Substitutions in a nanobody against Xenopus matrix remodeling-associated protein 8

The target is the Ig-like V-type domain of matrix remodeling-associated protein 8 from Xenopus laevis.

Target sequence: PESVVVSVTNISTHVGDQGFLTCESYRMVWTQDNLMDRQRVVHWDLYNSQGVYRGERLLDMFSAGEQRIYKDYNQRRISVSESAFQDGNFSLVIKDVSMIDQGLYSCNLHHHYCHLDETVRVQLNIT

Starting nanobody: DVQLQASGGGSVQAGGSLRLSCVASQNILSNYIMGWYRQVPGSQRERVALIGRRGPGYAGSVEGRFTISRDNAKNSIYLQMNNLKPEDSAVYYCRASGPKSYWGQGTQVTVSS

The site combines target loop residues Glu24, Gly88 and Asn89, helical residues Tyr26, Val29, Trp30, Gln86 and Asp87, and Phe20 on a strand. All three binder CDR loops reach it, as does framework Arg47. Numbering is sequential along each chain, not by an antibody scheme.

All structures and outcomes here are model predictions, untested by experiment. Each step alters the parent, the best design so far. Substituted residues are always the binder's, and their contact partners the target's.

1. Arg53→Asn, Gly55→Trp and Tyr58→Val alter CDR2. Arg53 hydrogen-bonds through its backbone to target Glu24, while Gly55 grazes Tyr26 and Tyr58 grazes Trp30. Computed binding goes up sharply, and the variant becomes the parent. Asn53 adds a side-chain bond to Glu24, Trp55 rests against Tyr26, and Val58 meets Tyr26 and Trp30. Better burial of these target aromatics may outweigh the contacts lost at binder Ile33, Gly52 and Arg54.

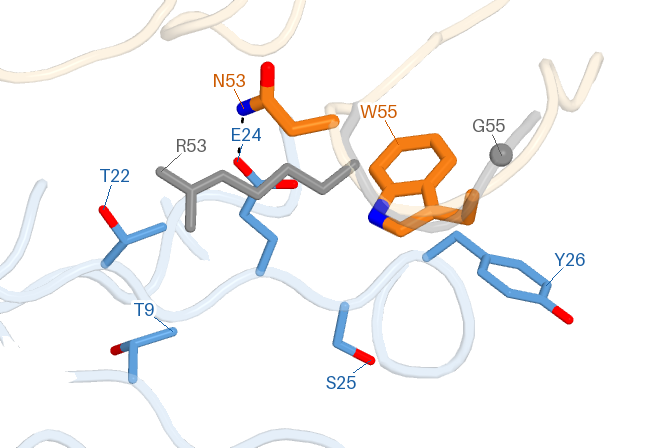
Arg53→Asn and Gly55→Trp near target Glu24 and Tyr26, with old side chains gray, new ones orange and target residues blue. Dashes in these pictures mark polar contacts in a single prediction; the description keeps to bonds found in a majority of the models.

2. Leu50→Trp and Ser97→Arg come together. Leu50 lies against target Val29, Trp30 and Asp87, and Ser97 hydrogen-bonds to Asp87 and Asn89. The variant scores far below the parent and is dropped. It cannot be placed reliably, perhaps because both larger side chains crowd the area around Asp87.

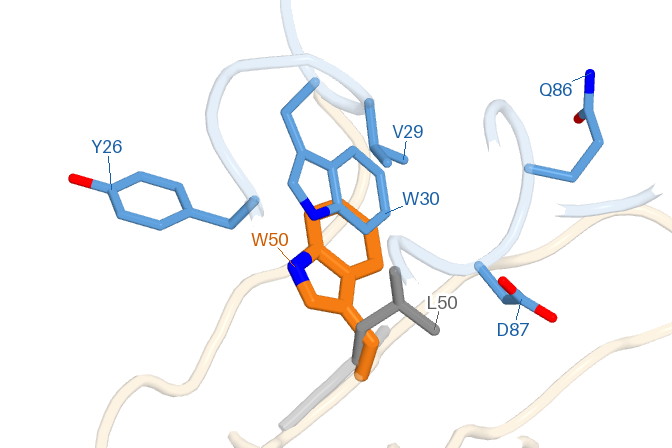
Leu50→Trp near target Val29, Trp30 and Asp87, overlaid on the parent's pose.

3. Ile33→Thr, Leu50→Val and Ala59→Ile are combined. CDR1's Ile33 contacts target Glu24, Gly88 and Asn89; Leu50 contacts Val29, Trp30 and Asp87; Ala59 brushes Trp30. The result is a large predicted loss with an uncertain binding mode, so the parent stays. Shortening residues 33 and 50 may leave gaps.

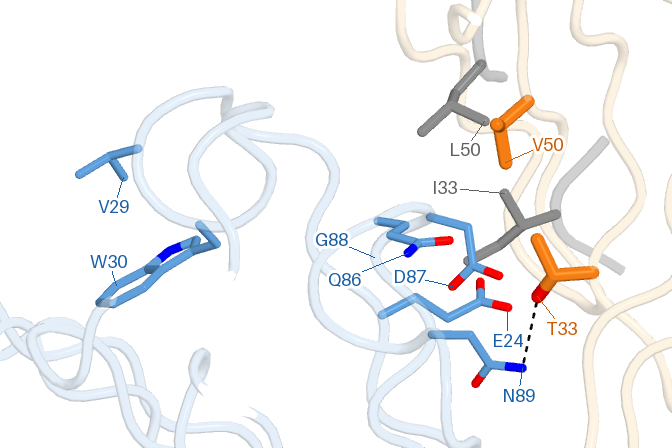
Ile33→Thr and Leu50→Val near target Glu24, Trp30 and Asn89.

4. Val58→Thr and Gly98→Asn replace a contact with target Tyr26 and Trp30 and a CDR3 residue whose backbone bonds to Asn89. Computed binding goes down steeply, and neither is kept. No dependable pose emerges; the loop may need glycine's conformational freedom to make that bond.

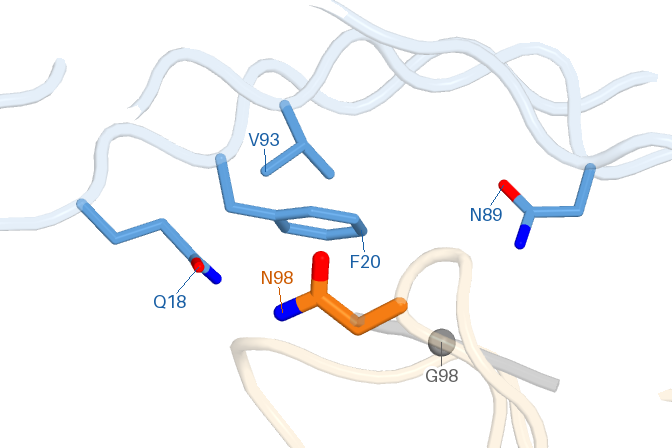
Gly98→Asn near target Phe20 and Asn89.

5. Ile33→Leu accompanies Arg54→Asp. Ile33 sits against target Glu24, Gly88 and Asn89, while Arg54 skims Ser7, Thr22 and Glu24. This is a much poorer predicted binder, without a settled pose, and is discarded. Leucine's different branching may fit badly, or aspartate may repel Glu24.

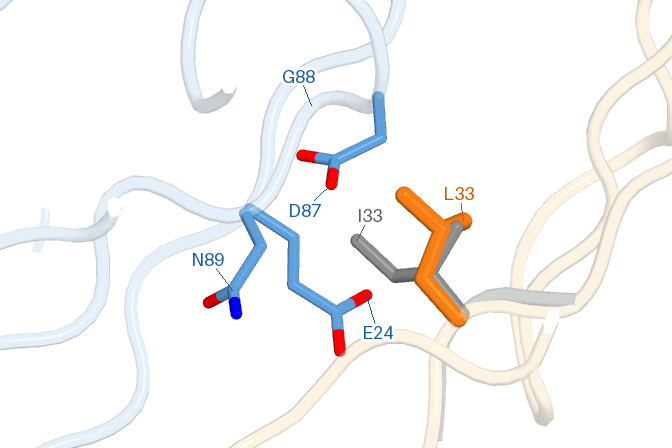
Ile33→Leu near target Glu24, Gly88 and Asn89, overlaid on the parent's pose.

6. Asn31→Thr changes a residue without a steady partner, and Arg95→His removes a hydrogen bond to target Ser83 and a salt bridge to Asp87. The pair is predicted to boost binding and is carried forward. Thr31 only grazes Phe20 and His95 only grazes Asp87, so the contacts do not explain the gain.

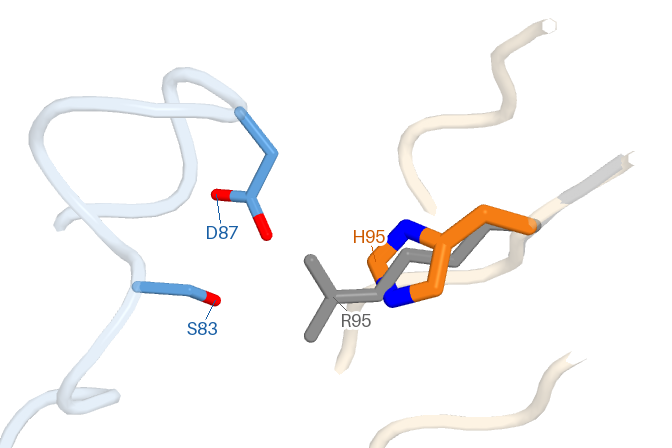
Arg95→His near target Ser83 and Asp87.

7. Ile33→Met, Trp55→Gly and Pro99→Ile act across the CDRs. Ile33 now touches target Asp87 as well as Glu24, Gly88 and Asn89; Trp55 bonds to Glu24 and covers Tyr26; Pro99 meets Phe20. The variant scores far below the parent, which stands. Its placement is unresolved, and uncovering Tyr26 is one plausible cost.

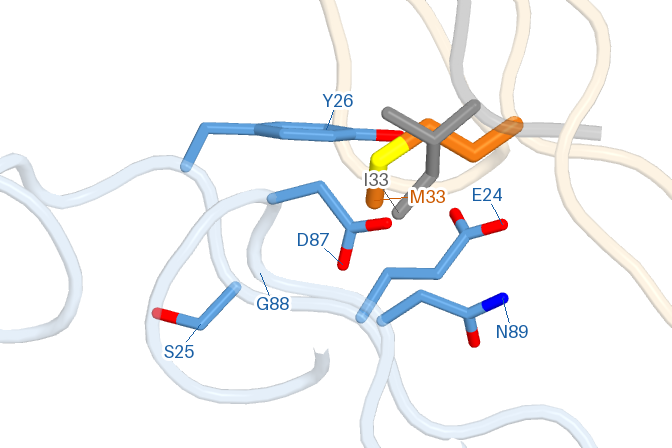
Ile33→Met near target Glu24, Asp87 and Asn89.

8. Arg54→Lys, Ala59→Val and Gly98→Leu affect light contacts with target Glu24 and Trp30 and the backbone bond to Asn89. A large predicted loss follows, and all are dropped. Without a trustworthy pose the cause is unclear, though this failure shares the loss of Gly98 with step 4.

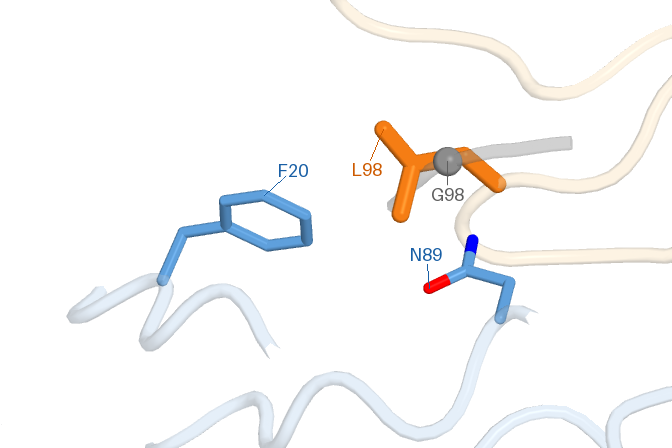
Gly98→Leu near target Phe20 and Asn89.

9. Ile33→Phe, Arg54→Gly and Pro99→Tyr are tried together. Ile33 nestles among target Glu24, Asp87, Gly88 and Asn89, Arg54 brushes Glu24, and Pro99 meets Phe20. The set is predicted to diminish binding greatly and is not retained. The model finds no convincing arrangement; a rigid ring may fit isoleucine's space poorly.

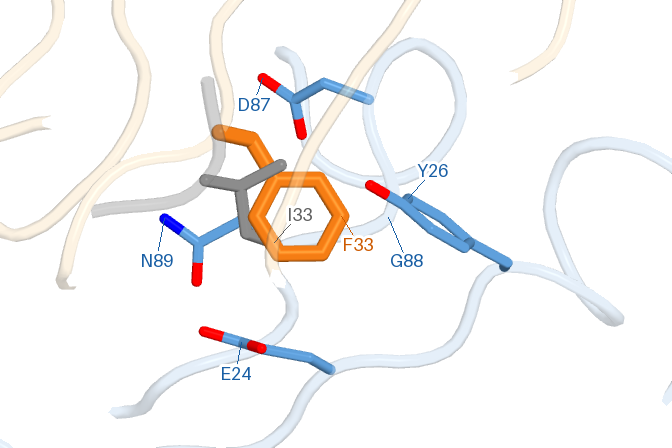
Ile33→Phe near target Glu24, Asp87 and Asn89.

10. Pro56→Thr changes a residue with no stable contact, and Val58→Tyr restores the starting residue where valine touches target Tyr26 and Trp30. The variant is a better predicted binder and becomes the parent. Thr56 skims Tyr26 and Tyr58 skims Trp30. Binder Trp55 gains contact with target Ser25, while binder Arg47 loses one hydrogen bond to Gln86. Removing proline may let CDR2 seat Trp55 better.

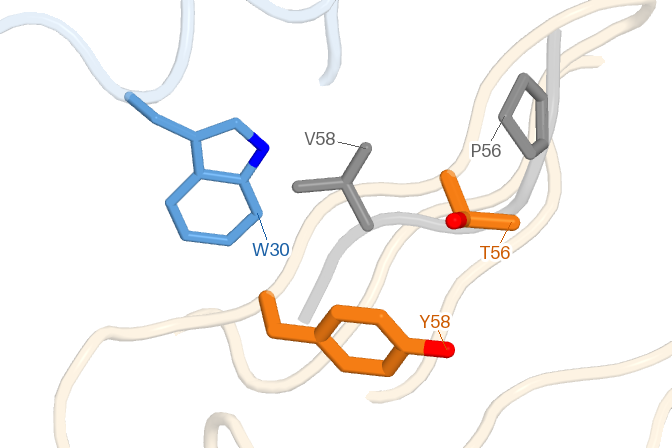
Val58→Tyr and Pro56→Thr with target Trp30, the old binder overlaid on the new pose.

11. Trp55→Gln, Gly57→Ile and Tyr58→Asn rework CDR2. Trp55 spans target Glu24, Ser25 and Tyr26, and the other two lightly touch Trp30. Computed binding goes down heavily, leaving the parent in place. The pose is undetermined, but glutamine probably cannot replace tryptophan's broad, flat surface.

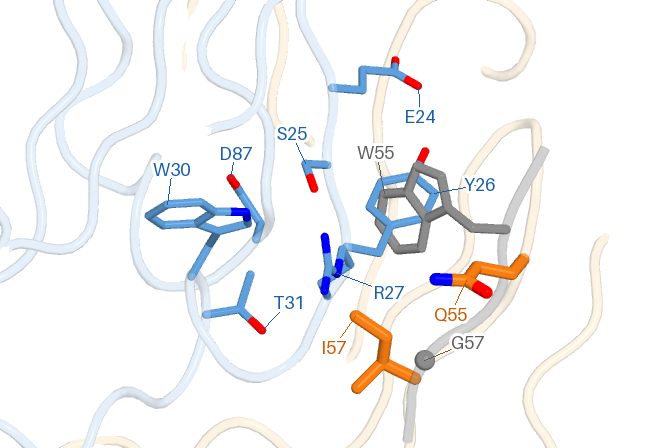
Trp55→Gln and Gly57→Ile near target Glu24, Tyr26 and Trp30.

12. Ile33→Tyr pairs with Asn53→Ser. Ile33 contacts target Glu24, Asp87, Gly88 and Asn89, and Asn53's backbone bonds to Glu24. The variant scores below the parent and is set aside. Ser53 keeps that bond and adds a side-chain one, but Tyr33 loses Asp87 and Gly88, suggesting a poorer fit at position 33.

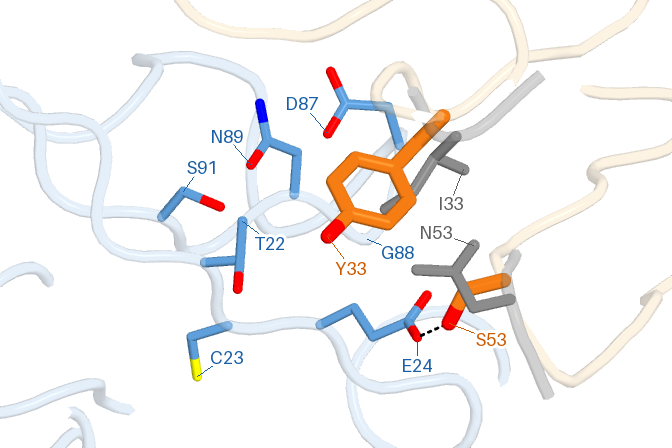
Ile33→Tyr and Asn53→Ser near target Glu24, Asp87 and Asn89.

13. Gly52→Tyr, Ser97→Tyr and Gly98→Tyr replace small residues. Gly52 grazes target Glu24, Ser97 bonds to Asp87 and Asn89, and Gly98 bonds to Asn89. The predicted loss is large, and none is kept. No pose is credible, possibly because bulky rings block CDR3's close approach.

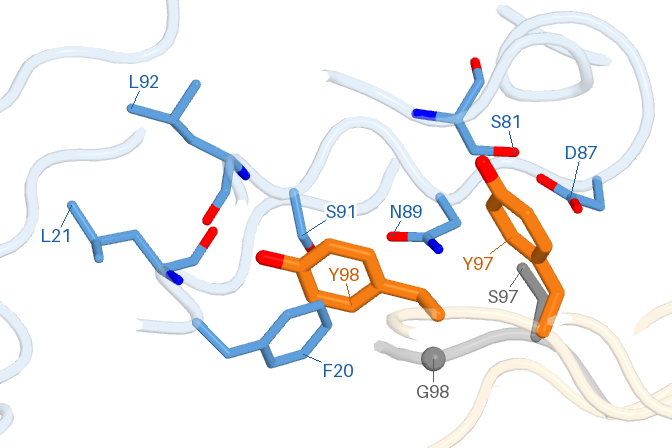
Gly98→Tyr and Ser97→Tyr near target Phe20, Asp87 and Asn89, overlaid on the parent's pose.

14. Trp55→Gly, Gly57→Ala and Pro99→Phe alter contacts with the target's Glu24–Tyr26 stretch, Trp30 and Phe20, respectively. This is a far poorer predicted binder, and the parent remains. Gly55's backbone bonds to Tyr26, Ala57 touches that ring, and Phe99 reaches Gln18 and Phe20. Binder Ile33 and Gly52 regain Tyr26, and binder Arg54 forms a salt bridge with target Glu118. These additions apparently cannot replace the tryptophan, though the other substitutions may also cost something.

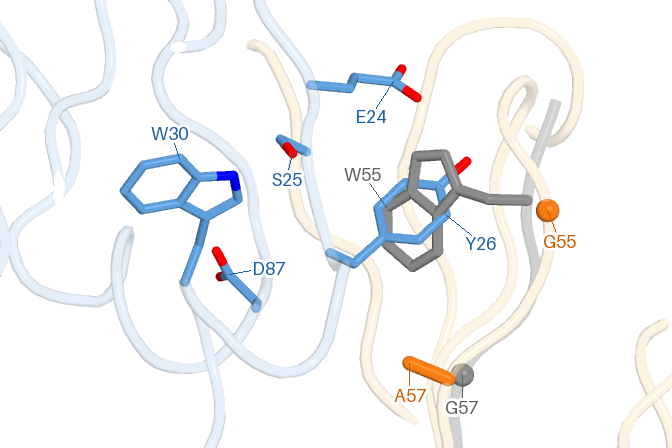
Trp55→Gly and Gly57→Ala near target Glu24, Tyr26 and Trp30.

15. Trp55→Gly, His95→Arg and Gly98→Asn change the cover over target Glu24–Tyr26, a faint Asp87 contact and the backbone bond to Asn89. Computed binding goes down markedly, and the variant is dropped. Its orientation is uncertain, but losing Trp55 and losing Gly98 each echo earlier setbacks.

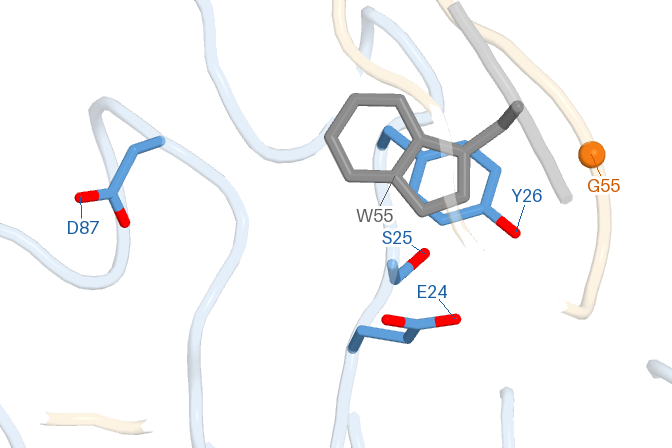
Trp55→Gly near target Glu24, Ser25 and Tyr26.

16. Gly52→Leu and Pro99→Leu replace residues that brush target Glu24 and rest on Phe20, respectively. The pair is predicted to diminish binding severely and is rejected. No reliable complex is modelled; leucine may crowd CDR2, or CDR3 may miss proline's rigidity.

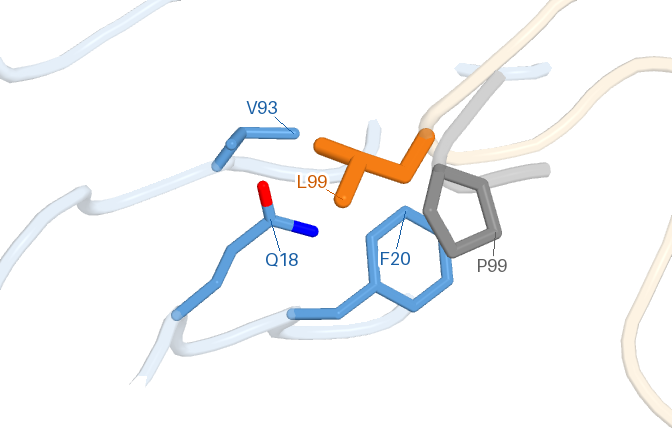
Pro99→Leu near target Gln18 and Phe20, overlaid on the parent's pose.

17. Thr31→Ser, Gly52→Arg and Pro99→Ile are combined. Thr31 skims target Phe20, Gly52 skims Glu24, and Pro99 leans on Phe20. The variant scores below the parent and is not kept. Ser31 grazes Glu24, Arg52 forms a salt bridge with it, and Ile99 touches Gln18 and Phe20. However, binder Asn53 loses its backbone bond to Glu24 and binder Trp55 loses Ser25, suggesting that arginine displaces its neighbors.

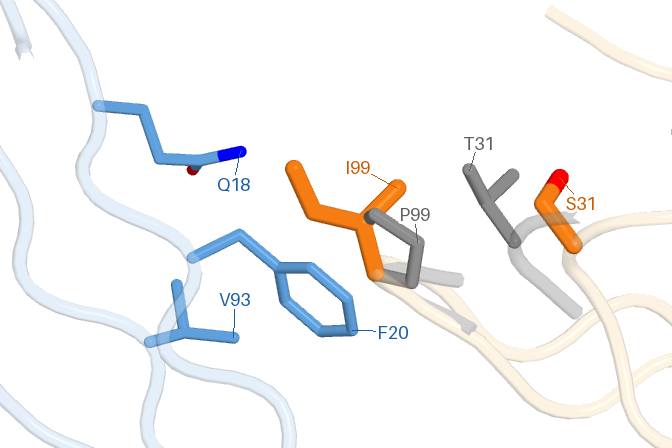
Pro99→Ile and Thr31→Ser with target Gln18, Phe20 and Val93.

The best design comes from step 10 and carries Asn31→Thr, Arg53→Asn, Gly55→Trp, Pro56→Thr and Arg95→His. It is a far better predicted binder than the start, with an interface modelled at moderate confidence.

Final nanobody: DVQLQASGGGSVQAGGSLRLSCVASQNILSTYIMGWYRQVPGSQRERVALIGNRWTGYAGSVEGRFTISRDNAKNSIYLQMNNLKPEDSAVYYCHASGPKSYWGQGTQVTVSS

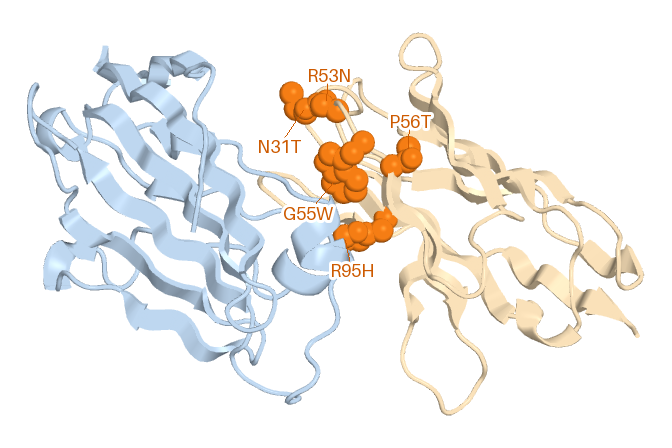
The final complex, with the target pale blue, the binder pale orange and side chains differing from the start as orange spheres.

No substitution is tested alone, so each preference is an inference. The predictions favor a broad aromatic, binder Trp55, over target Glu24–Tyr26, with binder Asn53's backbone bonded to Glu24. They favor medium aliphatic side chains nearby: binder Ile33 against target Glu24 and Asp87–Asn89, and binder Leu50 against Trp30 and Asp87. Binder Arg47, never varied, bonds to the backbone of target Val29 and Gln86. In CDR3 they favor small Ser97 bonded to target Asp87 and Asn89, Gly98 bonded to Asn89, and Pro99 against Phe20.

The predictions disfavor removing Trp55, replacing Ile33, Leu50 or Pro99, and adding bulk at binder positions 52, 97 or 98. Close fit appears to matter more to this target than extra salt bridges.